# A nanobody against an EthD domain-containing protein

The starting design is a 121-residue nanobody that sits against the helices and strands of its target, an EthD domain-containing protein from Alphaproteobacteria.

Target sequence: MDVYHIWFDLKPGTDERAFASALPAFLDHMRNAGRIESWRMMRCKLGLRPDDVREFHIMIETRDLAQLDMAFRAAASREGETDTLHFTANAMVTNVKFGLFRDWPD

Starting binder: QVQLVESGGGLVQPGGSLRLSCAASGFTFGYDWDNWVRQPPGKGLEWVSGITGSRKDATYADSVEGRFTIIRDNDKKMVYLQMTSLKTEDTAVYYCARYSFNGIIFAGFHEGQGTQVTVSS

Folding the sequences together gives this model.
């Protein structure tokens, strides 16, 4: 598995309940379309994090880089529900950090 | 913003070599992933190879590993795919694509118009 990690903050004044609905709606749509295998969203507990790790953390699993390519292409398509869900979630976040990891040992 | 243009495709015999080029314009320097993908006749897209701006993490699909080399030249704003030992199954339209890892999820994707590679006797 290849794992796409994203750390971020919510923009000031963001309704957290709206965000908690918007991002899962997008990620579930992507998973149901076979574009990712799974996802998990977490929030920092007790403020225990390094400075460069932000308040929220998402892990997105893909089988390989080919599936990751499919996910990027779908998100860029500007088609229908995918475009709406992607934009809605993206509009709420700031201070984004990312990493790409794989299962280890090989 | 970023525009990608592929070139260097053509007709080549099995066992031959070709070098594909991808010119990037409007390029913003950063930590991007550049990729080659291909579409064989009557089939879906197939990921071929990817490289980061650091050039430390070049990766290949199993079907091309050892035969193809991806190269990124940041100074010339070029990405190349050096193909050797070409097979008829390598016949496809080849696209270069760039993924930006800014924004929340899958933000920033650009792809060229493609270049045809035909491997035939």
């Amino acid at each position: 598995m290849d794992v796409y990690h994203i750390w971020f903050d919510l923009k000031p004044g963001t309704d957290e309940r709206a965000f908690a609905s918007a991002l899962p709606a997008f990620l579930d749509h992507m998973r149901n379309a076979g574009r990712i295998e799974s996802w998990r969203m977490m929030r920092c507990k007790l403020g225990l994090r390094p400075d460069d790790v932000r308040e929220f953390h998402i892990m997105i699993e893909t089988r390989d880089l080919a599936q990751l390519d499919m996910a990027f292409r779908a998100a860029a398509s500007r088609e229908g529900e995918t475009d709406t869900l992607h934009f809605t979630a993206n509009a709420m976040v700031t201070n984004v950090k990312f990493g790409l990891f794989r299962d280890w040992p090989d | 913003q970023v525009q990608l243009v592929e070139s260097g495709g053509g007709l080549v015999q099995p066992g031959g070599s070709l070098r594909l080029s991808c010119a990037a314009s409007g390029f913003t320097f950063g930590y991007d992933w550049d990729n080659w993908v291909r579409q064989p006749p009557g089939k879906g897209l197939e990921w071929v190879s990817g490289i980061t701006g650091s050039r430390k993490d070049a990766t290949y699909a199993d079907s091309v590993e050892g035969r193809f080399t991806i190269i990124r030249d940041n100074d010339k704003k070029m990405v190349y795919l050096q193909m050797t030992s070409l097979k008829t199954e390598d016949t496809a339209v080849y696209y270069c694509a760039r993924y930006s890892f800014n924004g929340i999820i899958f933000a920033g994707f650009h792809e060229g118009q493609g270049t045809q590679v035909t491997v035939s006797s």

All structures and outcomes here are computed rather than measured, so experiments might disagree. Numbering runs sequentially along each chain, without an antibody scheme.

The binder's third variable loop, CDR3, lays F101, I105 and F106 against a largely hydrophobic surface. Binder W33, W47 and T59 gather around target L65. Two polar links reach acidic and basic side chains: binder Y99 hydrogen-bonds to target D69, and binder E111 forms a salt bridge with target R73. Each variant is made from, and compared with, the best design so far, called the parent sequence.

Variant 1. Taken as a pair, F106->V and A107->F in CDR3 are predicted to disfavor binding. In the parent, F106 lies against target Y4, F26, I60, A71, F72 and A75, while A107 only grazes target F72 and H86. The variant cannot be placed reliably on the target. Valine may leave a cavity, or the new ring may crowd its neighbors.

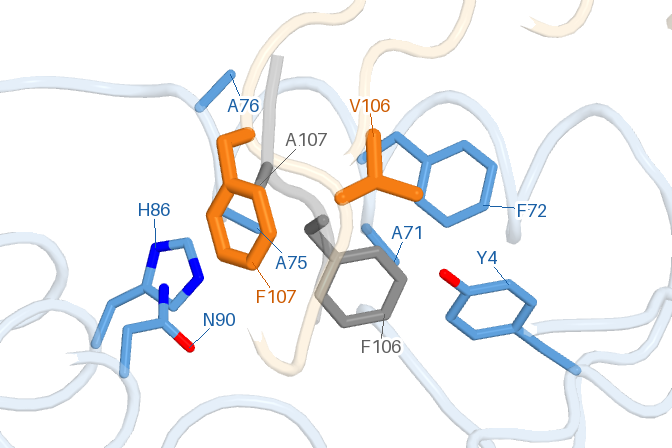
F106->V and A107->F near target Y4, F72 and H86, with old side chains gray, new ones orange and target residues blue. Throughout, dashed lines are the polar contacts of just the one model drawn; the text goes by what most predictions agree on, which may be fewer bonds.

Variant 2. Here F101->V and F106->N are examined together, and predicted binding is diminished. The parent's F101 meets three target aromatics, Y4, F72 and F98. With both binder rings gone, no dependable binding arrangement emerges. Lost packing and a polar amide in greasy surroundings are both plausible causes.

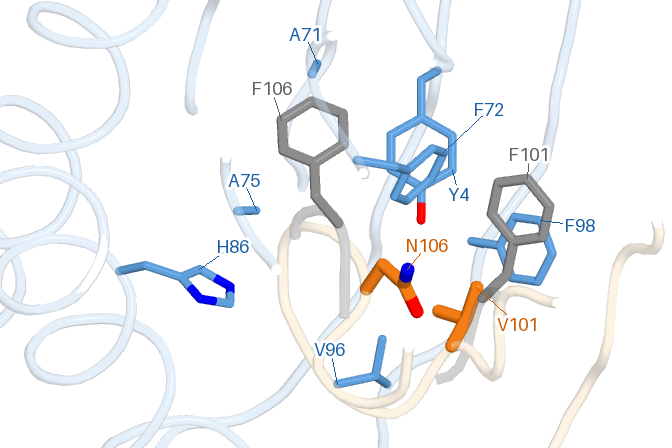
F101->V and F106->N beside target Y4, F72, A75 and F98.

Variant 3. The I104->Q swap leaves predicted affinity about the same, and the parent is kept. Both side chains rest against target N90, a polar residue that presumably has no need for a hydrophobic partner. Next door, binder I105 trades a backbone hydrogen bond with target H86 for one with target Y4, with no clear net benefit.

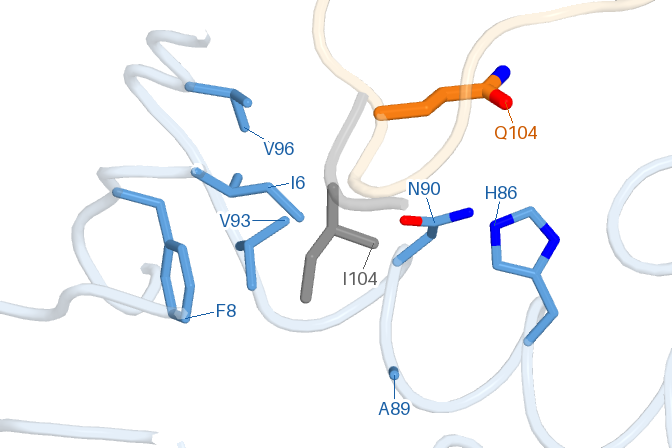
I104->Q with target A89, N90, V93 and V96.

Variant 4. Introduced into the parent sequence, I105->R severely impairs modelled binding. The isoleucine nestles against target I6 on a strand and L23 on a helix, and it shares a backbone hydrogen bond with target H86. The arginine variant has no trustworthy placement, probably because burying a long, charged side chain among hydrocarbons is costly.

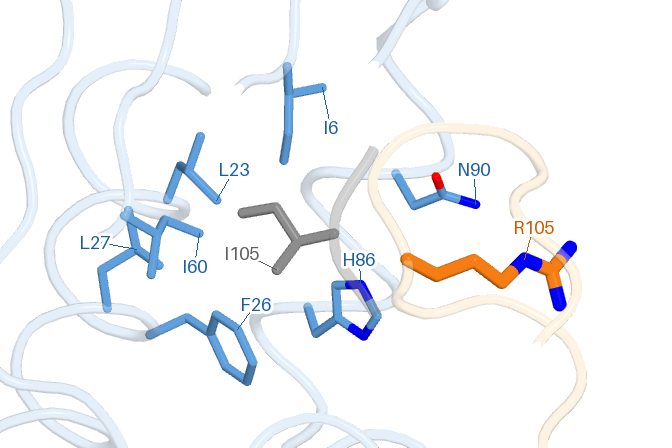
I105->R among target I6, L23, F26 and H86.

Variant 5. For I104->M, the prediction is essentially unaltered binding, so the parent stays. Methionine keeps the contact with target N90, as glutamine does. Elsewhere, binder N35 gains a hydrogen bond to target D69, while binder F106 loses touch with target A75. Position 104 seems to accept quite different chemistries.

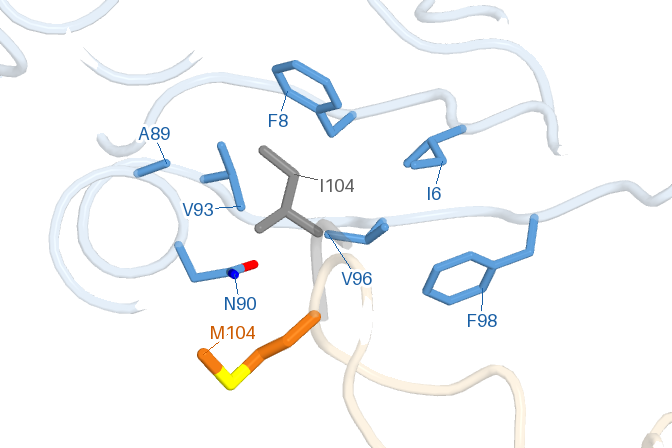
I104->M near target F8, N90 and V96.

Variant 6. Taken on its own, F106->L is predicted to disfavor binding. The model no longer settles on a convincing complex. Leucine is still hydrophobic, but it is smaller and lacks a flat ring. Hydrophobicity alone therefore seems insufficient in the space lined by target Y4, F26, I60 and F72.

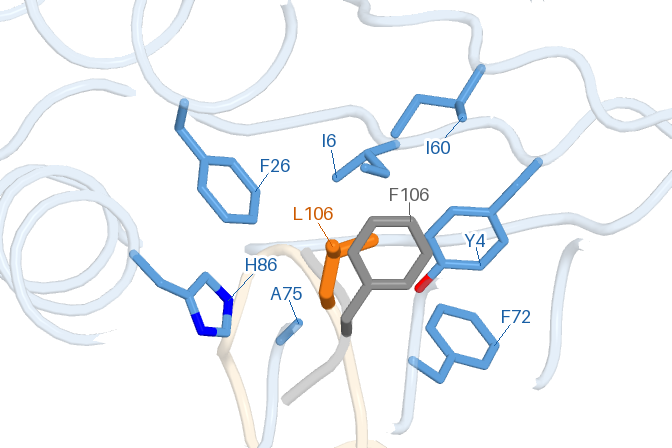
F106->L among target Y4, F26, I60 and F72.

Variant 7. Here N102->G is examined. Predicted binding is enhanced, and the swap joins the parent sequence. Asparagine has no consistent target partner, and glycine merely brushes target F98. The gains lie elsewhere: binder W33 reaches target D69, binder Y99 hydrogen-bonds to target R73, and binder I105 meets target I58. Glycine permits unusual backbone angles, which may let CDR3 seat its other residues better.

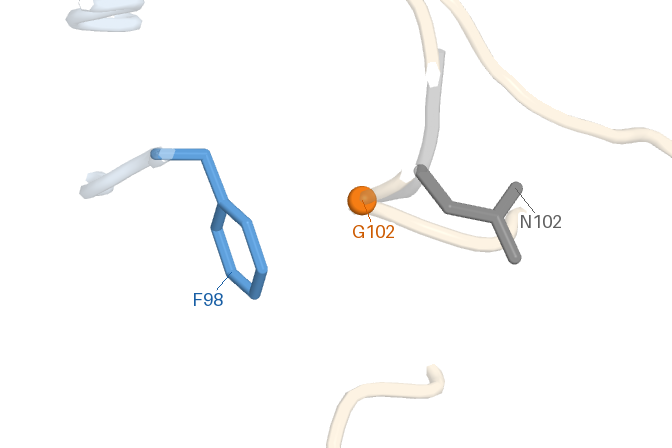
N102->G beside target F98.

Variant 8. Together, W33->Y and I105->W greatly compromise predicted affinity. In the parent, W33 in the first variable loop, CDR1, covers target L65, L68 and D69, while I105 contacts target I6, L23 and I58. The variant's placement is too uncertain to interpret. One swap shrinks an aromatic surface and the other adds bulk at a hydrophobic site, so either could contribute.

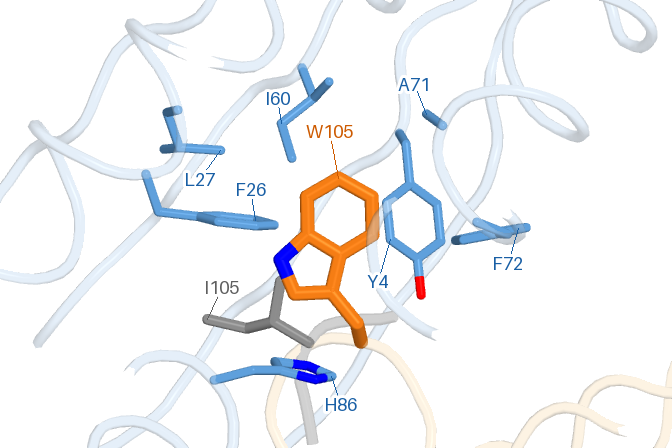
I105->W, one of the two swaps, with target Y4, F26, I60 and F72.

Variant 9. Placed in the parent sequence, F101->L and G103->F sharply impair computed binding, and no reliable complex results. Leucine removes the ring that meets target Y4, F72 and F98. Phenylalanine adds bulk and restricts the backbone where glycine only skims target V96. The two effects cannot be separated here.

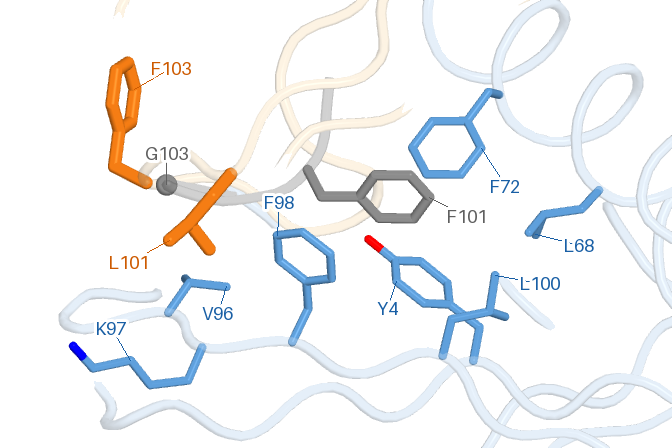
F101->L and G103->F near target Y4, F72, V96 and F98.

Variant 10. For I105->W alone, the model gives impaired binding. Tryptophan leaves isoleucine's partners, target I6, L23 and I58, for a set including target F26, I60, F72 and A75. Binder Y99 also loses its packing against target D69 and its hydrogen bond to target R73. The large ring may shift the loop, a reminder that more contacts at one residue need not help the whole interface. The loss is milder than in variant 8, suggesting that W33->Y adds harm there.

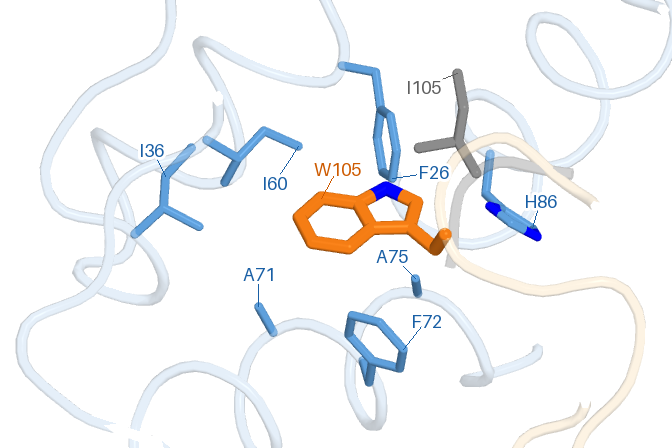
I105->W among target F26, I60, F72, A75 and H86.

Variant 11. Taken together, I104->S and F109->L are predicted to favor binding, and both are carried forward. Serine only grazes target N90 and V96, while leucine keeps phenylalanine's contacts with target R73 and A76. Among several nearby gains and losses, binder W33 reaches target F72, and binder Y99 adds a hydrogen bond to the backbone of target D69. Smaller side chains may ease the loop's fit, though neither swap can be credited alone.

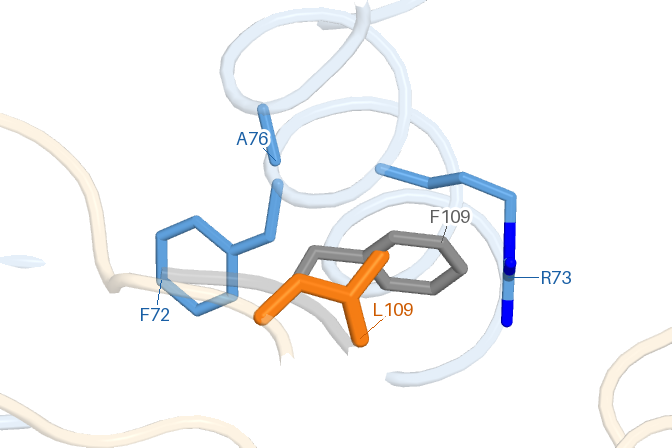
F109->L, one of the two swaps, beside target F72, R73 and A76.

Variant 12. Here Y31->N, in CDR1, is examined. Predicted binding is largely unaffected, and tyrosine stays in the parent. Asparagine touches the target's strand residue F98 just as tyrosine does, which suggests that this contact does not depend on two rings meeting.

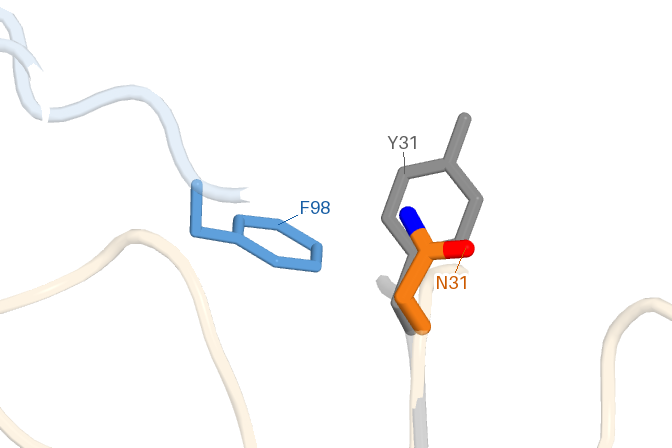
Y31->N next to target F98.

Variant 13. The Y31->K swap makes little difference to predicted affinity and is not adopted. Lysine also leans on target F98. Its hydrocarbon stem could supply that contact while the charged tip stays in water.

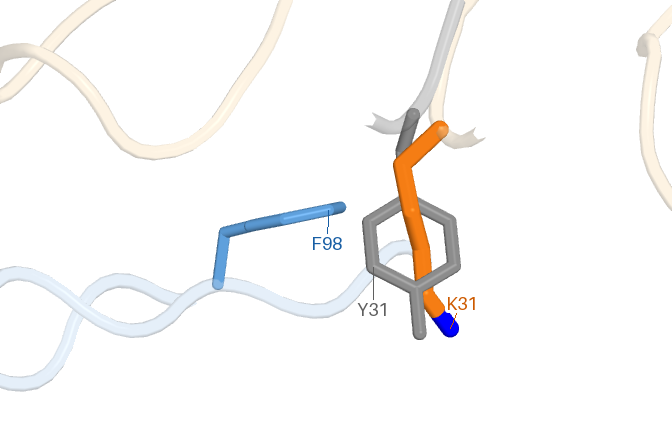
Y31->K alongside target F98.

Variant 14. Swapped into the parent sequence, Y31->I scarcely alters expected binding, so the parent is retained. The contact with target F98 persists again. Aromatic, polar, charged and branched side chains all fare alike here, so touching the target does not necessarily make a position selective.

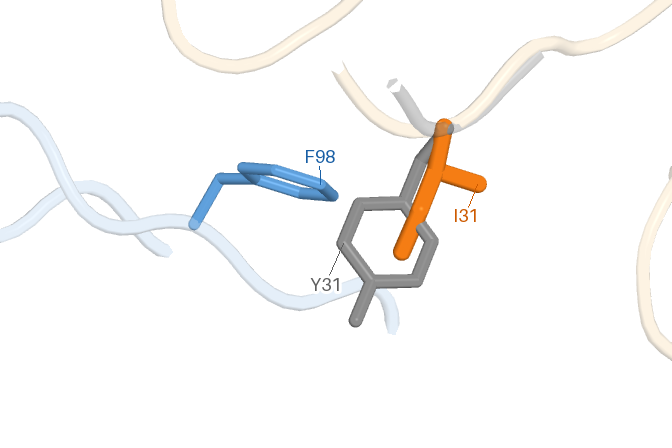
Y31->I with target F98.

Variant 15. For F106->W, the model returns about the same binding, and phenylalanine is kept. Tryptophan preserves the contacts with target F26, L27, I60, F72, A75 and H86, and adds target M30. Set beside the leucine result, this suggests a pocket that prefers an aromatic ring and has room for a larger one without rewarding it.

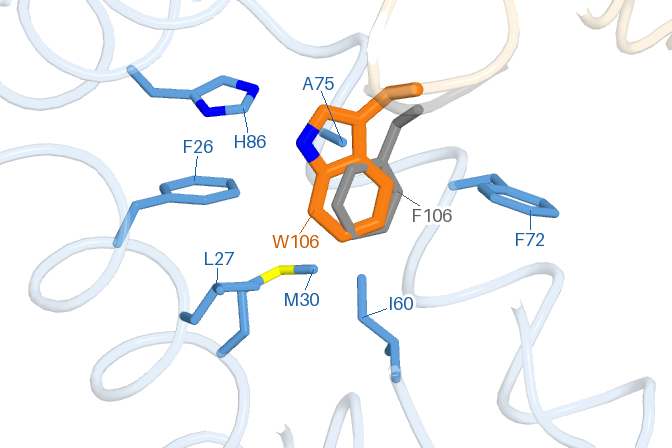
F106->W among target F26, L27, M30, F72 and H86.

Variant 16. Taken as a pair, Y31->I and Y99->G strongly disfavor binding in the prediction. The parent's Y99 lies against target D69 and F72, hydrogen-bonding to the D69 side chain and to the backbone of target D69 and R73. Glycine has no side chain to do this, and the variant finds no convincing position. Since Y31->I alone is about neutral, losing Y99 is the likely cause.

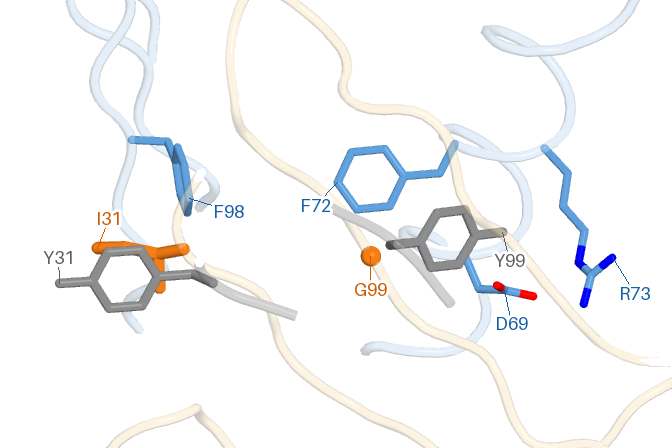
Y31->I and Y99->G with target D69, F72, R73 and F98.

Variant 17. Here Y99->W is examined, and modelled binding is diminished. Tryptophan still contacts target F72 and hydrogen-bonds to target D69, but the bonds to the target backbone disappear. Binder W33 also loses contact with target L68 and F72. Tyrosine's hydroxyl can both donate and accept hydrogen bonds, and its slimmer ring probably fits better against this helix.

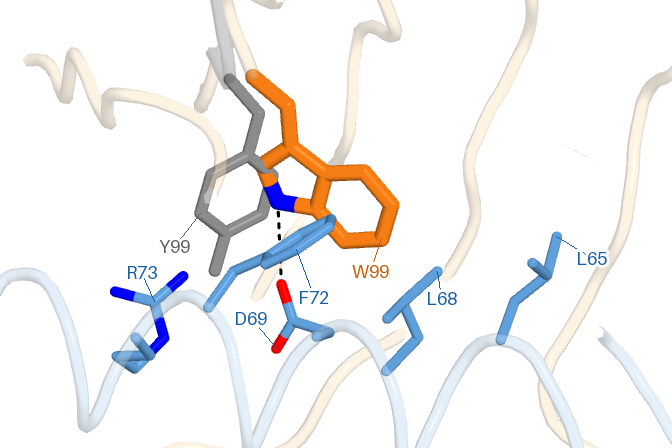
Y99->W beside target L68, D69, F72 and R73.

Variant 18. The A107->V swap boosts predicted affinity and enters the parent sequence. Valine, like alanine, rests on target F72. Binder Y99 gains packing against target R73, and binder I105 reaches target F8 and F19 while giving up backbone hydrogen bonds with target Y4 and N90. A little extra bulk may nudge the loop into better hydrophobic packing.

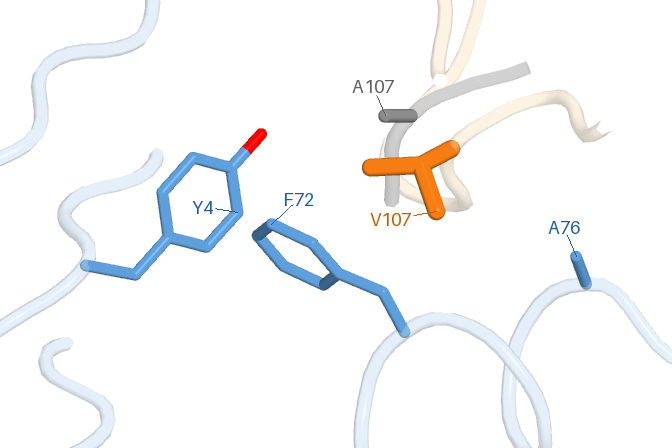
A107->V near target Y4, F72 and A76.

Variant 19. Introduced together into the parent sequence, Y99->F and F101->S severely impair predicted binding, leaving no credible arrangement of the complex. Phenylalanine lacks the hydroxyl that links Y99 to target D69 and R73. Serine cannot replace a ring among target Y4, F72 and F98. Either loss, or both, could be responsible.

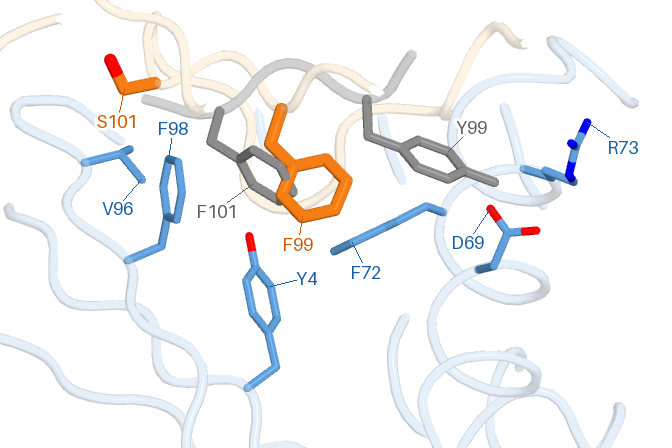
Y99->F and F101->S with target Y4, D69, F72, R73 and F98.

The best design overall is variant 18, which carries N102->G, I104->S, A107->V and F109->L. Its predicted binding is far better than that of the starting design, and its interface is modelled with confidence.

Final binder: QVQLVESGGGLVQPGGSLRLSCAASGFTFGYDWDNWVRQPPGKGLEWVSGITGSRKDATYADSVEGRFTIIRDNDKKMVYLQMTSLKTEDTAVYYCARYSFGGSIFVGLHEGQGTQVTVSS

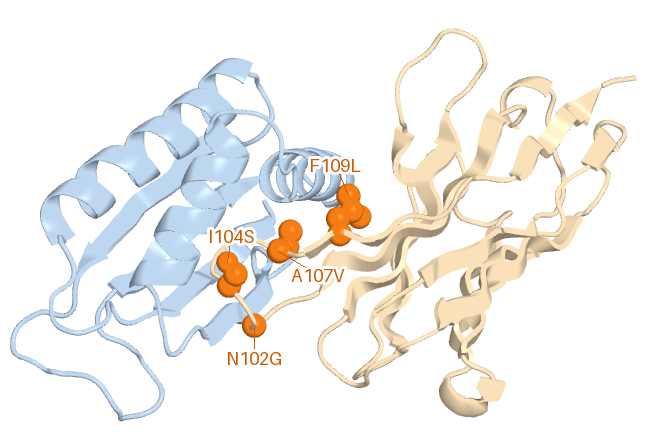
The whole final complex, with the target pale blue, the binder pale orange and the side chains that differ from the start as orange spheres.

The predictions favor a binder that fills this target's hydrophobic surface while holding the polar groups at target D69 and R73. Binder position 99 does best with tyrosine, which offers both a ring and a hydroxyl. Position 105 favors isoleucine over arginine or tryptophan, and position 106 favors an aromatic ring, either phenylalanine or tryptophan. Binder F101 and W33 also look worth keeping, although that evidence comes from paired swaps. The framework contacts of binder L45, W47 and T59 persist, as does the salt bridge from binder E111 to target R73, but none is tested directly.

Around these anchors, the predictions favor modest side chains in CDR3: glycine at 102, valine at 107, and serine at 104 together with leucine at 109. Binder positions 31 and 104 tolerate varied chemistry. The changes to avoid are charge or great bulk at 105, removal of the rings at 101 and 106, and replacement of the tyrosine at 99.